# Antibody substitutions against an AsnC/Lrp ligand-binding domain

The target was Transcription regulator AsnC/Lrp ligand binding domain-containing protein: MKACVLLRCRPGTYREVVKKVESMIDVKTVFPSLGRWEVVLKIEANNIRGLANAIRRLRAIEEIEFSETLIELPGAG

The starting antibody Fv, numbered sequentially along each chain, was: VH: EVQLVESGGSVVQPGRALRLSCAASGISFSNNHSYWVRQAPGKGLEWLGVIRASDDKAYYADSVKGRFTISRDNSKNTLYLQMNSLRIEDTAVYYCAKPDDGDEDTDDYMVVWGQGTTVTVSS VL: QSVLTQPRSVSGSPGQSVTISCTGTSSDPRKFVDLSWYQQHPGKAPKFMIYDASKRASGVPDRFSGSKSGNTASLIISGLQAEDEADYYCSSYVPGTIWVFGGGTQLTVL

The predicted pose of the binder on its target:
Amino acid sequence: MKACVLLRCRPGTYREVVKKVESMIDVKTVFPSLGRWEVVLKIEANNIRGLANAIRRLRAIEEIEFSETLIELPGAG
Amino acid sequence: EVQLVESGGSVVQPGRALRLSCAASGISFSNNHSYWVRQAPGKGLEWLGVIRASDDKAYYADSVKGRFTISRDNSKNTLYLQMNSLRIEDTAVYYCAKPDDGDEDTDDYMVVWGQGTTVTVSS
Amino acid sequence: QSVLTQPRSVSGSPGQSVTISCTGTSSDPRKFVDLSWYQQHPGKAPKFMIYDASKRASGVPDRFSGSKSGNTASLIISGLQAEDEADYYCSSYVPGTIWVFGGGTQLTVL
Repeated sequence: MKACVLLRCRPGTYREVVKKVESMIDVKTVFPSLGRWEVVLKIEANNIRGLANAIRRLRAIEEIEFSETLIELPGAG
Repeated sequence: EVQLVESGGSVVQPGRALRLSCAASGISFSNNHSYWVRQAPGKGLEWLGVIRASDDKAYYADSVKGRFTISRDNSKNTLYLQMNSLRIEDTAVYYCAKPDDGDEDTDDYMVVWGQGTTVTVSS
Repeated sequence: QSVLTQPRSVSGSPGQSVTISCTGTSSDPRKFVDLSWYQQHPGKAPKFMIYDASKRASGVPDRFSGSKSGNTASLIISGLQAEDEADYYCSSYVPGTIWVFGGGTQLTVL
């Protein structure tokens, strides 16, 4: 089960956030970006409970001001 | 019966290398993340690293990063710890651990543990 | 220095209750997730006891309970028995770093 997570970071902290999320076992891919969202990442989990746990761990990072999660629709691809 | 069994611990000199194995039965390393933990004599538990089941990417504690490598062989249902450039402070009992299969609630925890294998680094 | 601080030792009498604390060095309670407790008898592997701060693992007696308030977690053992004499470790995932263990607490049953 996969999701894309969009992060907006506290001003001046996006490099620190990238470093932290890259070290998280749930995170497959990390893309720094310009615009409204400063970090885009892909997470994977075995099931919806694992995905929810991964999101809870992301929310524990204090430098993240806002996040939005886009869950992959199963069987759409 | 669910079981993890570590092996390969021995007495070695500083600077040498050693490979530990952890064989699983009744559970599979292919299903979950898997962990290595050590305990020096008379000391507490020290988390060493984890390997991700989906792509074998591994993450390490700073104390062993660059010297230790976690790998696995799913065809043998075996987890490995390659230890290079061993130091006297690496003397410890080494444990493997992983989640139990099929329990979504505990899928991120060190649920099942091996009995440990002892590594002694001395000159 | 350990990121999770536990008292070195605690003691209690049979039938009493004891509490073992585990305090994170950061005041942000979100910094310490997936908090768990392990029991270790001498010469044995750790045993998984409590997860998600308060949930008992399968087969763990209900006299073991856990809680968390702020950056401090507690393992509570009621109705203390001689076989509870062991070392107890807390563990947590610290986002952006790794899993960590507390230093361990030696429980003596007098």

None of these antibodies was made or assayed, so every structure and binding effect is a prediction.

## VH D105W + VL D34T + VL D52W + VL G96D

Let's begin with charge. VH Asp105 formed a salt bridge with target Arg49, and VL Asp34 with target Arg56 and Arg57. VL Asp52 grazed that same Arg56, while the VL Gly96 backbone hydrogen-bonded to target Ser23.

The variant ranked far lower than the starting design and had no reliable pose. Removing acids that faced arginines probably contributed.

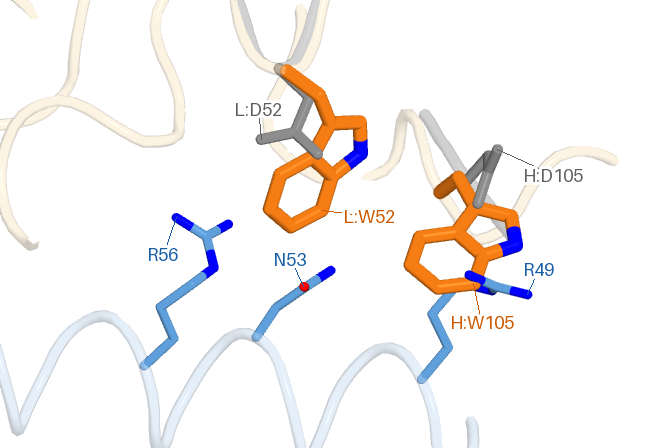
VH D105W and VL D52W, laid onto the earlier pose near target Arg49, Asn53 and Arg56, with old side chains gray, new ones orange and target residues blue. These views use one predicted model apiece and draw its polar contacts as dashes; a bond that most other predictions lack is treated as absent in the text.

## VL R30E

In CDR-L1, VL Arg30 rested against target Ala60. Reversing its charge lowered predicted affinity and left the pose uncertain. With target Glu62 nearby, this loop may prefer positive charge.

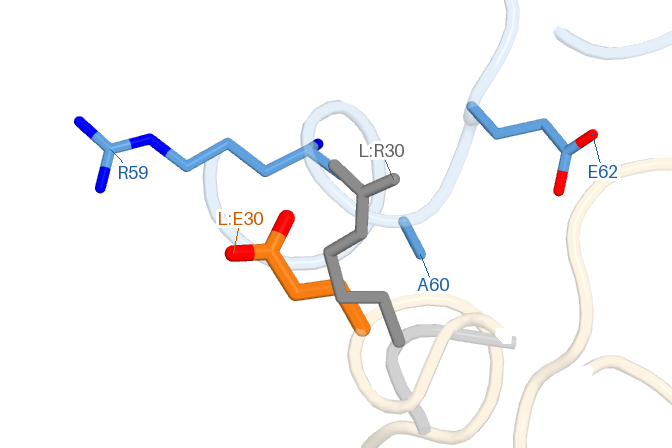
VL R30E near target Arg59, Ala60 and Glu62.

## VL D28N

In the same loop, VL Asp28 sat close to another acid, target Glu62.

The variant scored above the starting design and became the incumbent, our running best. VL Asn28 and Lys31 now packed against Glu62, and VL Tyr93 reached target Ile25, although VL Arg30 loosened from target Ala60. The amide presumably relieved repulsion while preserving the side chain's shape.

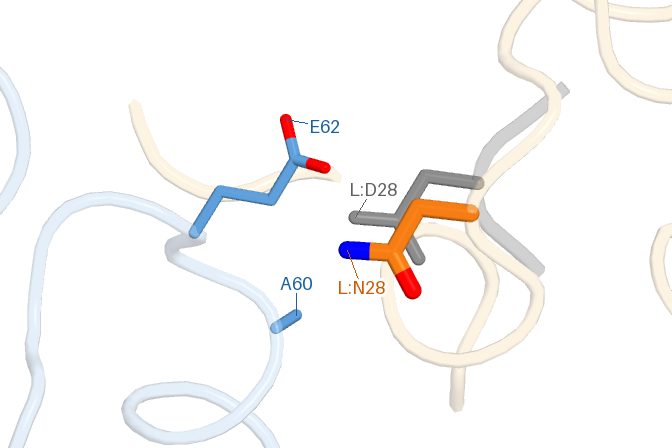
VL D28N beside target Ala60 and Glu62.

## VH N32D + VH D108G + VL K31G + VL W99H

VH Asp108, in CDR-H3, paired with target Arg57, and VL Lys31 lay against target Glu62. VH Asn32 and VL Trp99 only brushed target Asn46 and Arg57, respectively.

By the model, this variant was far less likely to bind, and it found no settled pose. The glycines removed charges that complemented the target, a plausible cause.

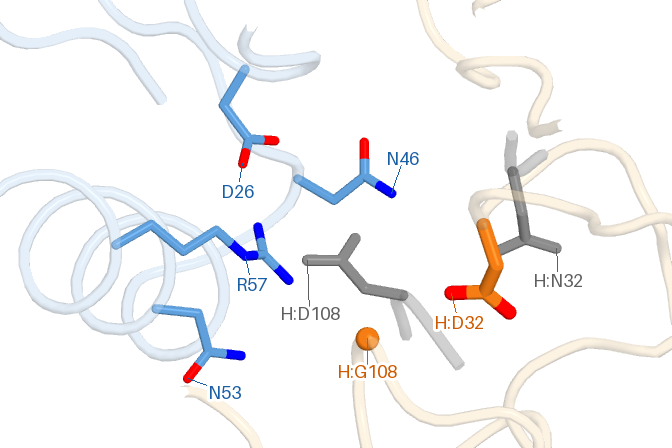
VH D108G and VH N32D near target Asp26, Asn46, Asn53 and Arg57.

## VH S54G + VL R30G + VL V33T

VH Ser54, in CDR-H2, hydrogen-bonded to target Lys28. VL Arg30 skimmed target Arg59 and Ala60, and VL Val33 leaned on target Arg57.

This combination ranked lower. VL Thr33 kept its contact, but neither glycine held one, and VL Asn28 and Lys31 stopped packing against target Glu62. CDR-L1 may have become too flexible.

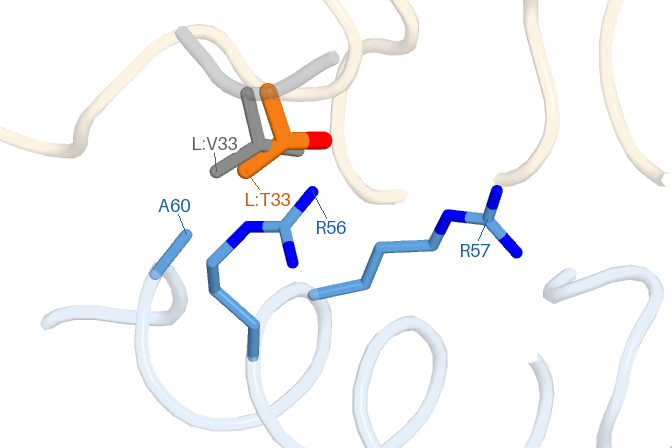
VL V33T near target Arg56, Arg57 and Ala60.

## VH N32A + VH D55S + VH E104F + VL N28F

VH Asp55 formed a salt bridge with target Lys28, and VH Asn32 grazed target Asn46. VH Glu104 packed against target Asn47, and VL Asn28 against target Glu62.

Predicted affinity was much lower, with no dependable pose. Losing the bridge and placing phenylalanines against polar partners could both have hurt.

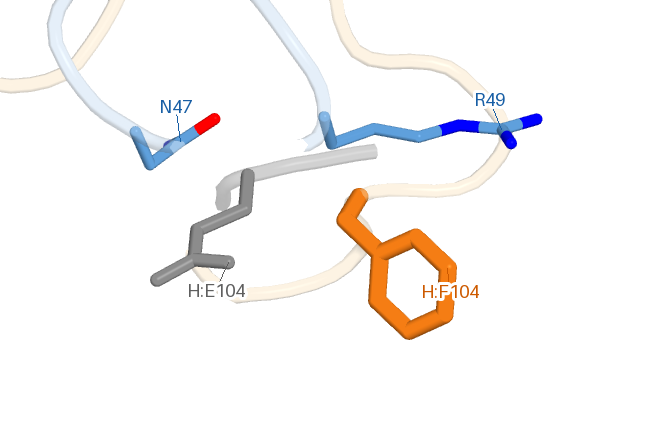
VH E104F near target Asn47 and Arg49.

## VH G102R + VH E104D + VH D107Y + VL K55S

Within CDR-H3, VH Gly102 had no lasting contact, VH Glu104 touched target Asn47, and VH Asp107 hydrogen-bonded to target Asn46. VL Lys55 sat near the similarly charged target Arg49.

The set was predicted to be helpful and became the incumbent. VH Tyr107 spread over target Asn46, Arg49 and Gly50, hydrogen-bonding to the Asn46 backbone and, through its own backbone, to Asn53. VH Asp104 hydrogen-bonded to target Asn47, while VH Arg102 and VL Ser55 had no steady partners. The ring's broad coverage and reduced repulsion plausibly outweighed lost packing by VH Tyr59 and Asp105.

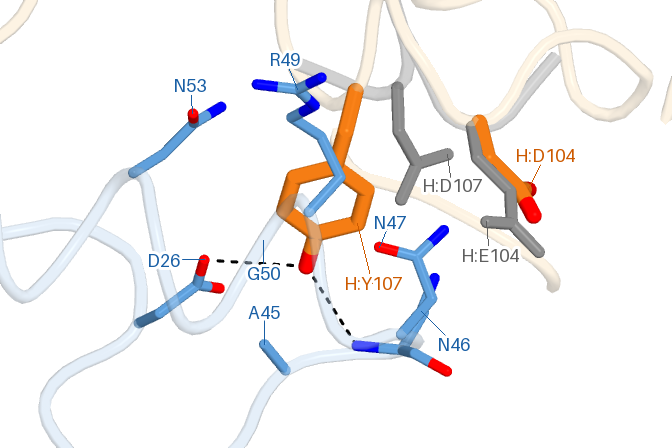
VH D107Y and VH E104D among target Asp26, Asn46, Asn47, Arg49, Gly50 and Asn53.

## VH D108N + VL D52Y + VL P95G

VH Asp108 still paired with target Arg57, and VL Asp52 brushed target Arg49 and Arg56. VL Pro95, in CDR-L3, nestled against target Met24, Ala60 and Ile61.

The variant scored far below the incumbent and could not be placed confidently. It had likely sacrificed both a salt bridge and rigid hydrophobic packing.

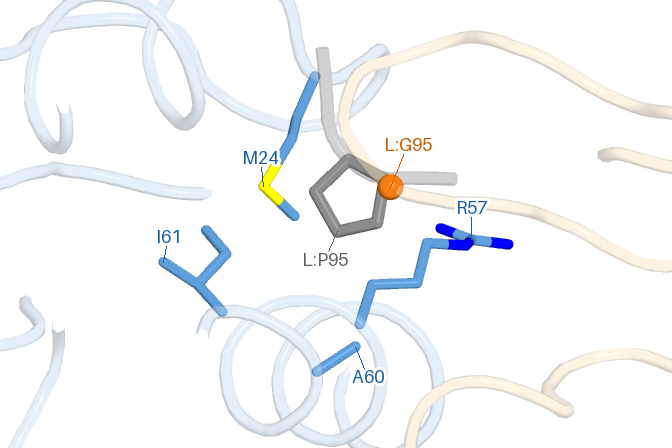
VL P95G near target Met24, Arg57, Ala60 and Ile61.

## VH S54N + VH K57R + VL I98G

Back in CDR-H2, VH Ser54 hydrogen-bonded to target Lys28, while VH Lys57 grazed target Glu22. VL Ile98 lightly touched target Ser23 and Ile25.

Predicted affinity was higher, and all three substitutions were carried forward. VH Arg57 hydrogen-bonded to the target Lys28 backbone, whereas VH Asn54 and VL Gly98 touched little or nothing. VH Tyr59 gained a bond to the target Glu22 backbone, and VH Asp108 reached target Ile25 and Asn53, although VH Val50 and Arg52 lost contacts with Ile25. The benefit may have come from this wider rearrangement.

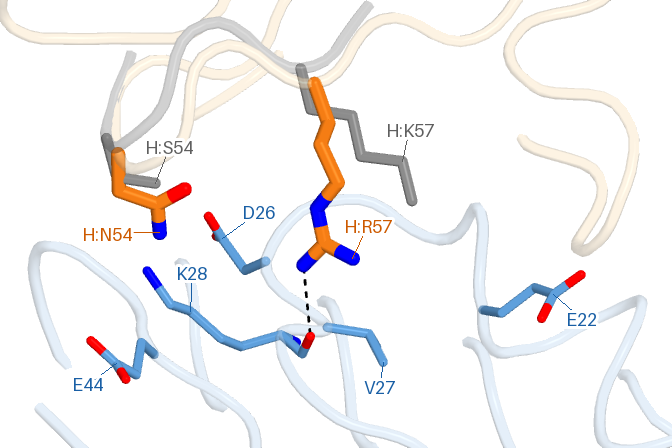
VH K57R and VH S54N near target Glu22, Val27, Lys28 and Glu44.

## VH D105L + VH Y107D + VL Y93F

By now VH Tyr107 also hydrogen-bonded to target Asp26, while VH Asp105 merely skimmed target Arg49. VL Tyr93 packed against target Met24, Ile25 and Arg57 and bonded to the Ile25 backbone.

The variant ranked far lower, without a credible pose. Losing one tyrosine's ring and the other's hydroxyl probably weakened both CDR3 loops' hold.

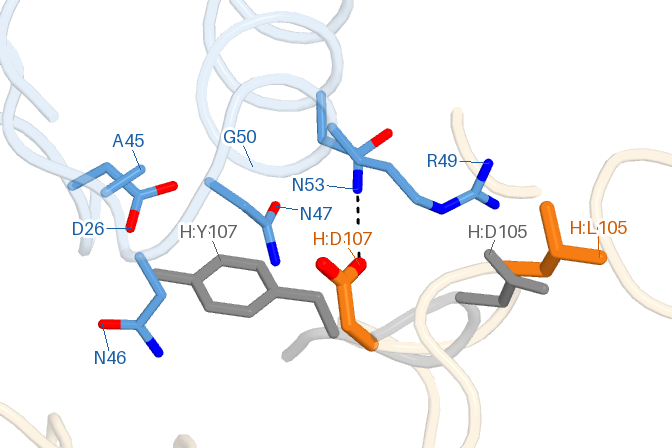
VH Y107D and VH D105L near target Asp26, Asn46, Asn47, Arg49 and Gly50.

## VH N32D + VH N54F + VH D105E

These residues made only glancing contacts: VH Asn32 with target Asn46, VH Asn54 with target Lys28 and Glu44, and VH Asp105 with target Arg49.

The set was predicted to be harmless but no better, so the incumbent stayed. VH Phe54 packed against target Lys28, Glu44, Ala45 and Asn46, while VH Asp32 lost touch and VH Glu105 remained marginal. Notice that added packing did not guarantee a gain.

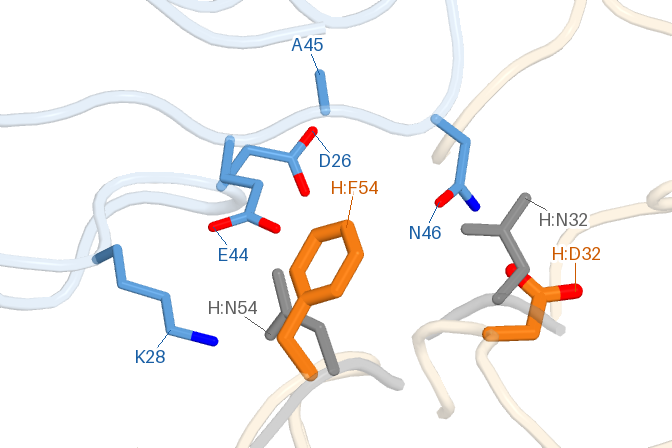
VH N54F and VH N32D near target Lys28, Glu44, Ala45 and Asn46.

## VH H33K + VH Y107D + VL R30N

VH His33, in CDR-H1, packed against target Ile25 and shared target Asp26 as a hydrogen-bond partner with VH Tyr107. VL Arg30 rested on target Arg59.

The model judged binding far less likely. VH Lys33 formed a salt bridge with Asp26, but VH Asp107 only skimmed the tyrosine's patch, and VL Asn30 disengaged. The new bridge apparently could not compensate.

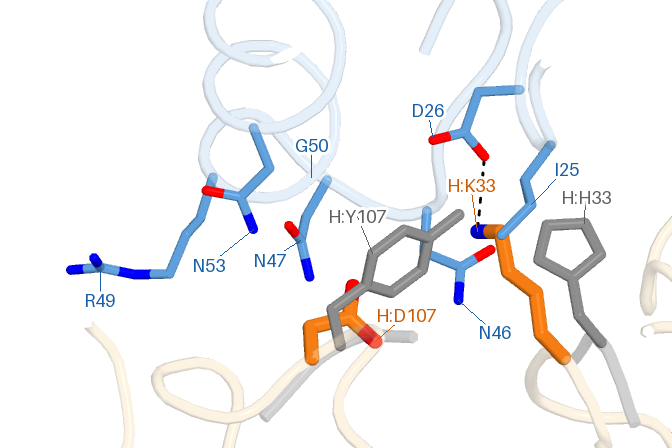
VH Y107D and VH H33K near target Ile25, Asp26, Asn46 and Gly50.

## VH Y109R + VL D34Y + VL D52S

VH Tyr109 had no stable contact. VL Asp34 formed salt bridges with target Arg56 and Arg57, and VL Asp52, in CDR-L2, now paired with target Arg49.

The substitutions were predicted to be very harmful, and no clear pose emerged. Stripping acids and adding an arginine probably suited this positive helix poorly.

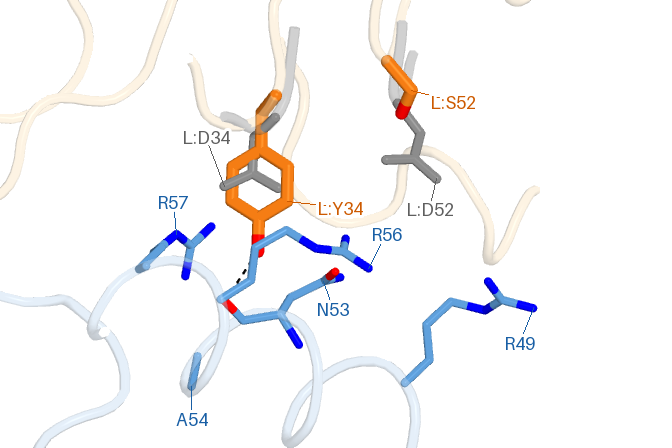
VL D34Y and VL D52S near target Arg49, Arg56 and Arg57.

## VH D55V + VH D105E + VH Y107H + VL Y51W

VH Asp55 and Asp105 brushed target Lys28 and Arg49, respectively. VH Tyr107 covered its broad patch, and framework VL Tyr51 had no steady partner.

This variant scored far below the incumbent. VH Glu105 packed against Arg49, but VH His107 retained only target Asp26 and Gly50, and VH Asn31, His33 and Arg57 lost hydrogen bonds. The smaller ring seemed an incomplete replacement.

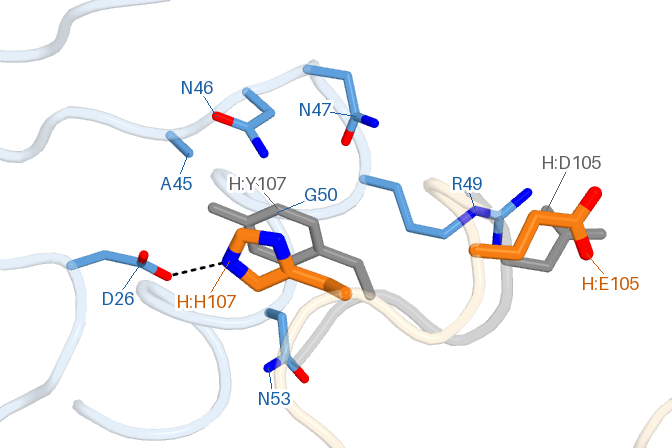
VH Y107H and VH D105E near target Asp26, Asn46, Arg49 and Gly50.

## VH D104P + VH Y107D + VL K31Y

VH Asp104 hydrogen-bonded to target Asn47, which VH Tyr107 also touched. VL Lys31 packed against target Ala60 and Glu62.

Predicted affinity fell steeply. The new residues made faint contacts at most, and VH Tyr35 and VL Tyr93 left target Ile25, suggesting disruption well beyond the substituted sites.

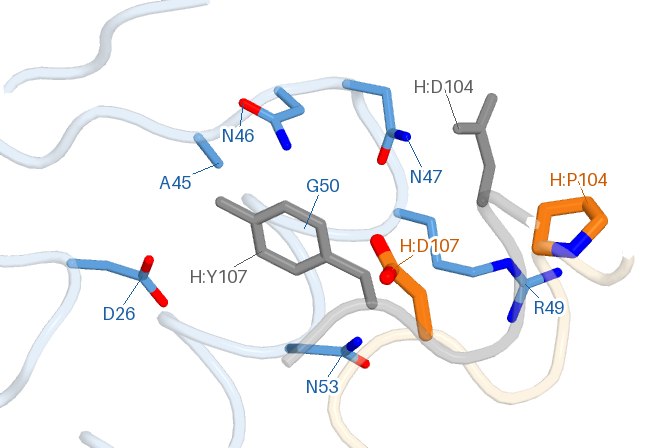
VH Y107D and VH D104P near target Asn46, Asn47, Arg49 and Asn53.

## VH D55E + VH Y107S + VH D108E + VL Y51G

VH Asp55 grazed target Lys28, and VL Tyr51 stood clear. Beside VH Tyr107 and its patch, VH Asp108 engaged target Ile25, Asn53 and Arg57.

The variant ranked much lower. VH Glu55 formed a salt bridge with Lys28 and VH Glu108 kept the one with Arg57, but VH Ser107 hardly reached the target. Again, the missing ring was the likeliest cause.

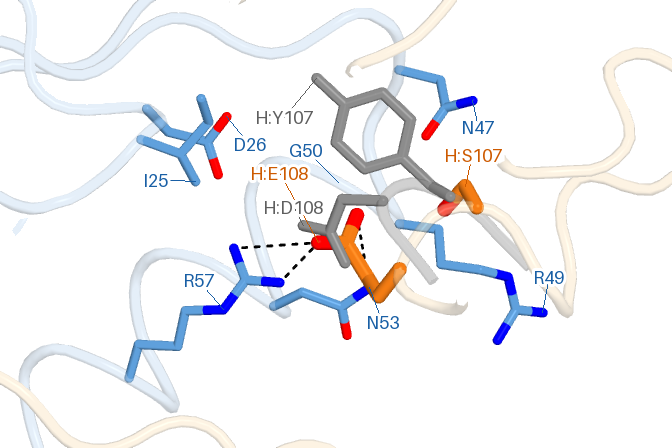
VH Y107S and VH D108E near target Asp26, Arg49, Asn53 and Arg57.

## VH N32R + VL N28Y + VL Y93R + VL G96I

VH Asn32 brushed target Asn46, and VL Asn28 hydrogen-bonded to target Glu62. VL Tyr93 lay against target Met24, Ile25 and Arg57, while VL Gly96 bonded backbone to backbone with target Lys20.

Binding was far less likely by the model, and the pose was unresolved. An arginine facing target Arg57 might be repelled, and isoleucine might crowd the close backbone approach.

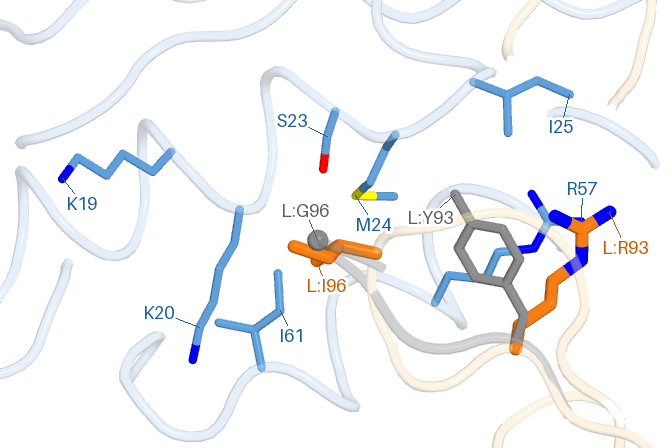
VL Y93R and VL G96I near target Lys20, Met24, Ile25 and Arg57.

## What the predictions favored

The best design combined VH S54N + K57R + G102R + E104D + D107Y with VL D28N + K55S + I98G. It ranked far higher than the start, with a moderately confident predicted interface.

Its sequence was: VH: EVQLVESGGSVVQPGRALRLSCAASGISFSNNHSYWVRQAPGKGLEWLGVIRANDDRAYYADSVKGRFTISRDNSKNTLYLQMNSLRIEDTAVYYCAKPDDRDDDTYDYMVVWGQGTTVTVSS VL: QSVLTQPRSVSGSPGQSVTISCTGTSSNPRKFVDLSWYQQHPGKAPKFMIYDASSRASGVPDRFSGSKSGNTASLIISGLQAEDEADYYCSSYVPGTGWVFGGGTQLTVL

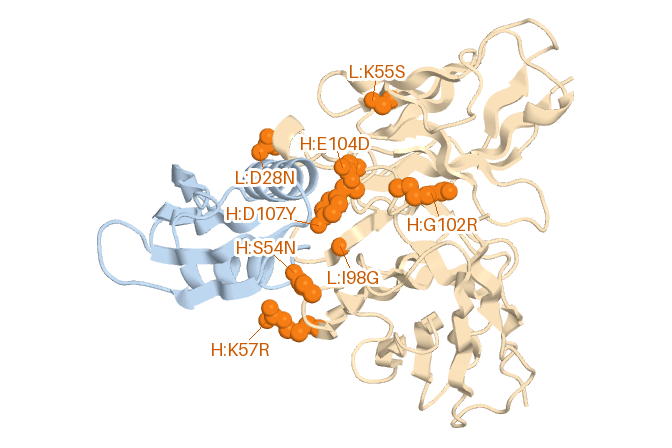
The final complex, with the target pale blue, the binder pale orange and side chains that differ from the start as orange spheres.

So what did this target want? The predictions favored tyrosine at VH 107, spanning target Asp26, Asn46, Arg49 and Gly50. Every variant replacing it ranked far lower, although each carried other substitutions too.

They also favored acids at VH 108, VL 34 and VL 52, facing target Arg49, Arg56 and Arg57. VH His33, VH Tyr35, VL Tyr93 and VL Pro95 supplied rings around target Met24 and Ile25. VH Arg52, Arg57 and Tyr59 offered hydrogen bonds to the target's backbone, which VL Gly96 approached closely.

Near target Glu62, the model preferred neutral asparagine at VL 28 and arginine over glutamate at VL 30, the only comparisons isolated by single substitutions. The things to avoid were acids in that corner, removing acids opposite the arginine-rich helix, and giving up broad aromatic contact even when a new salt bridge came with it.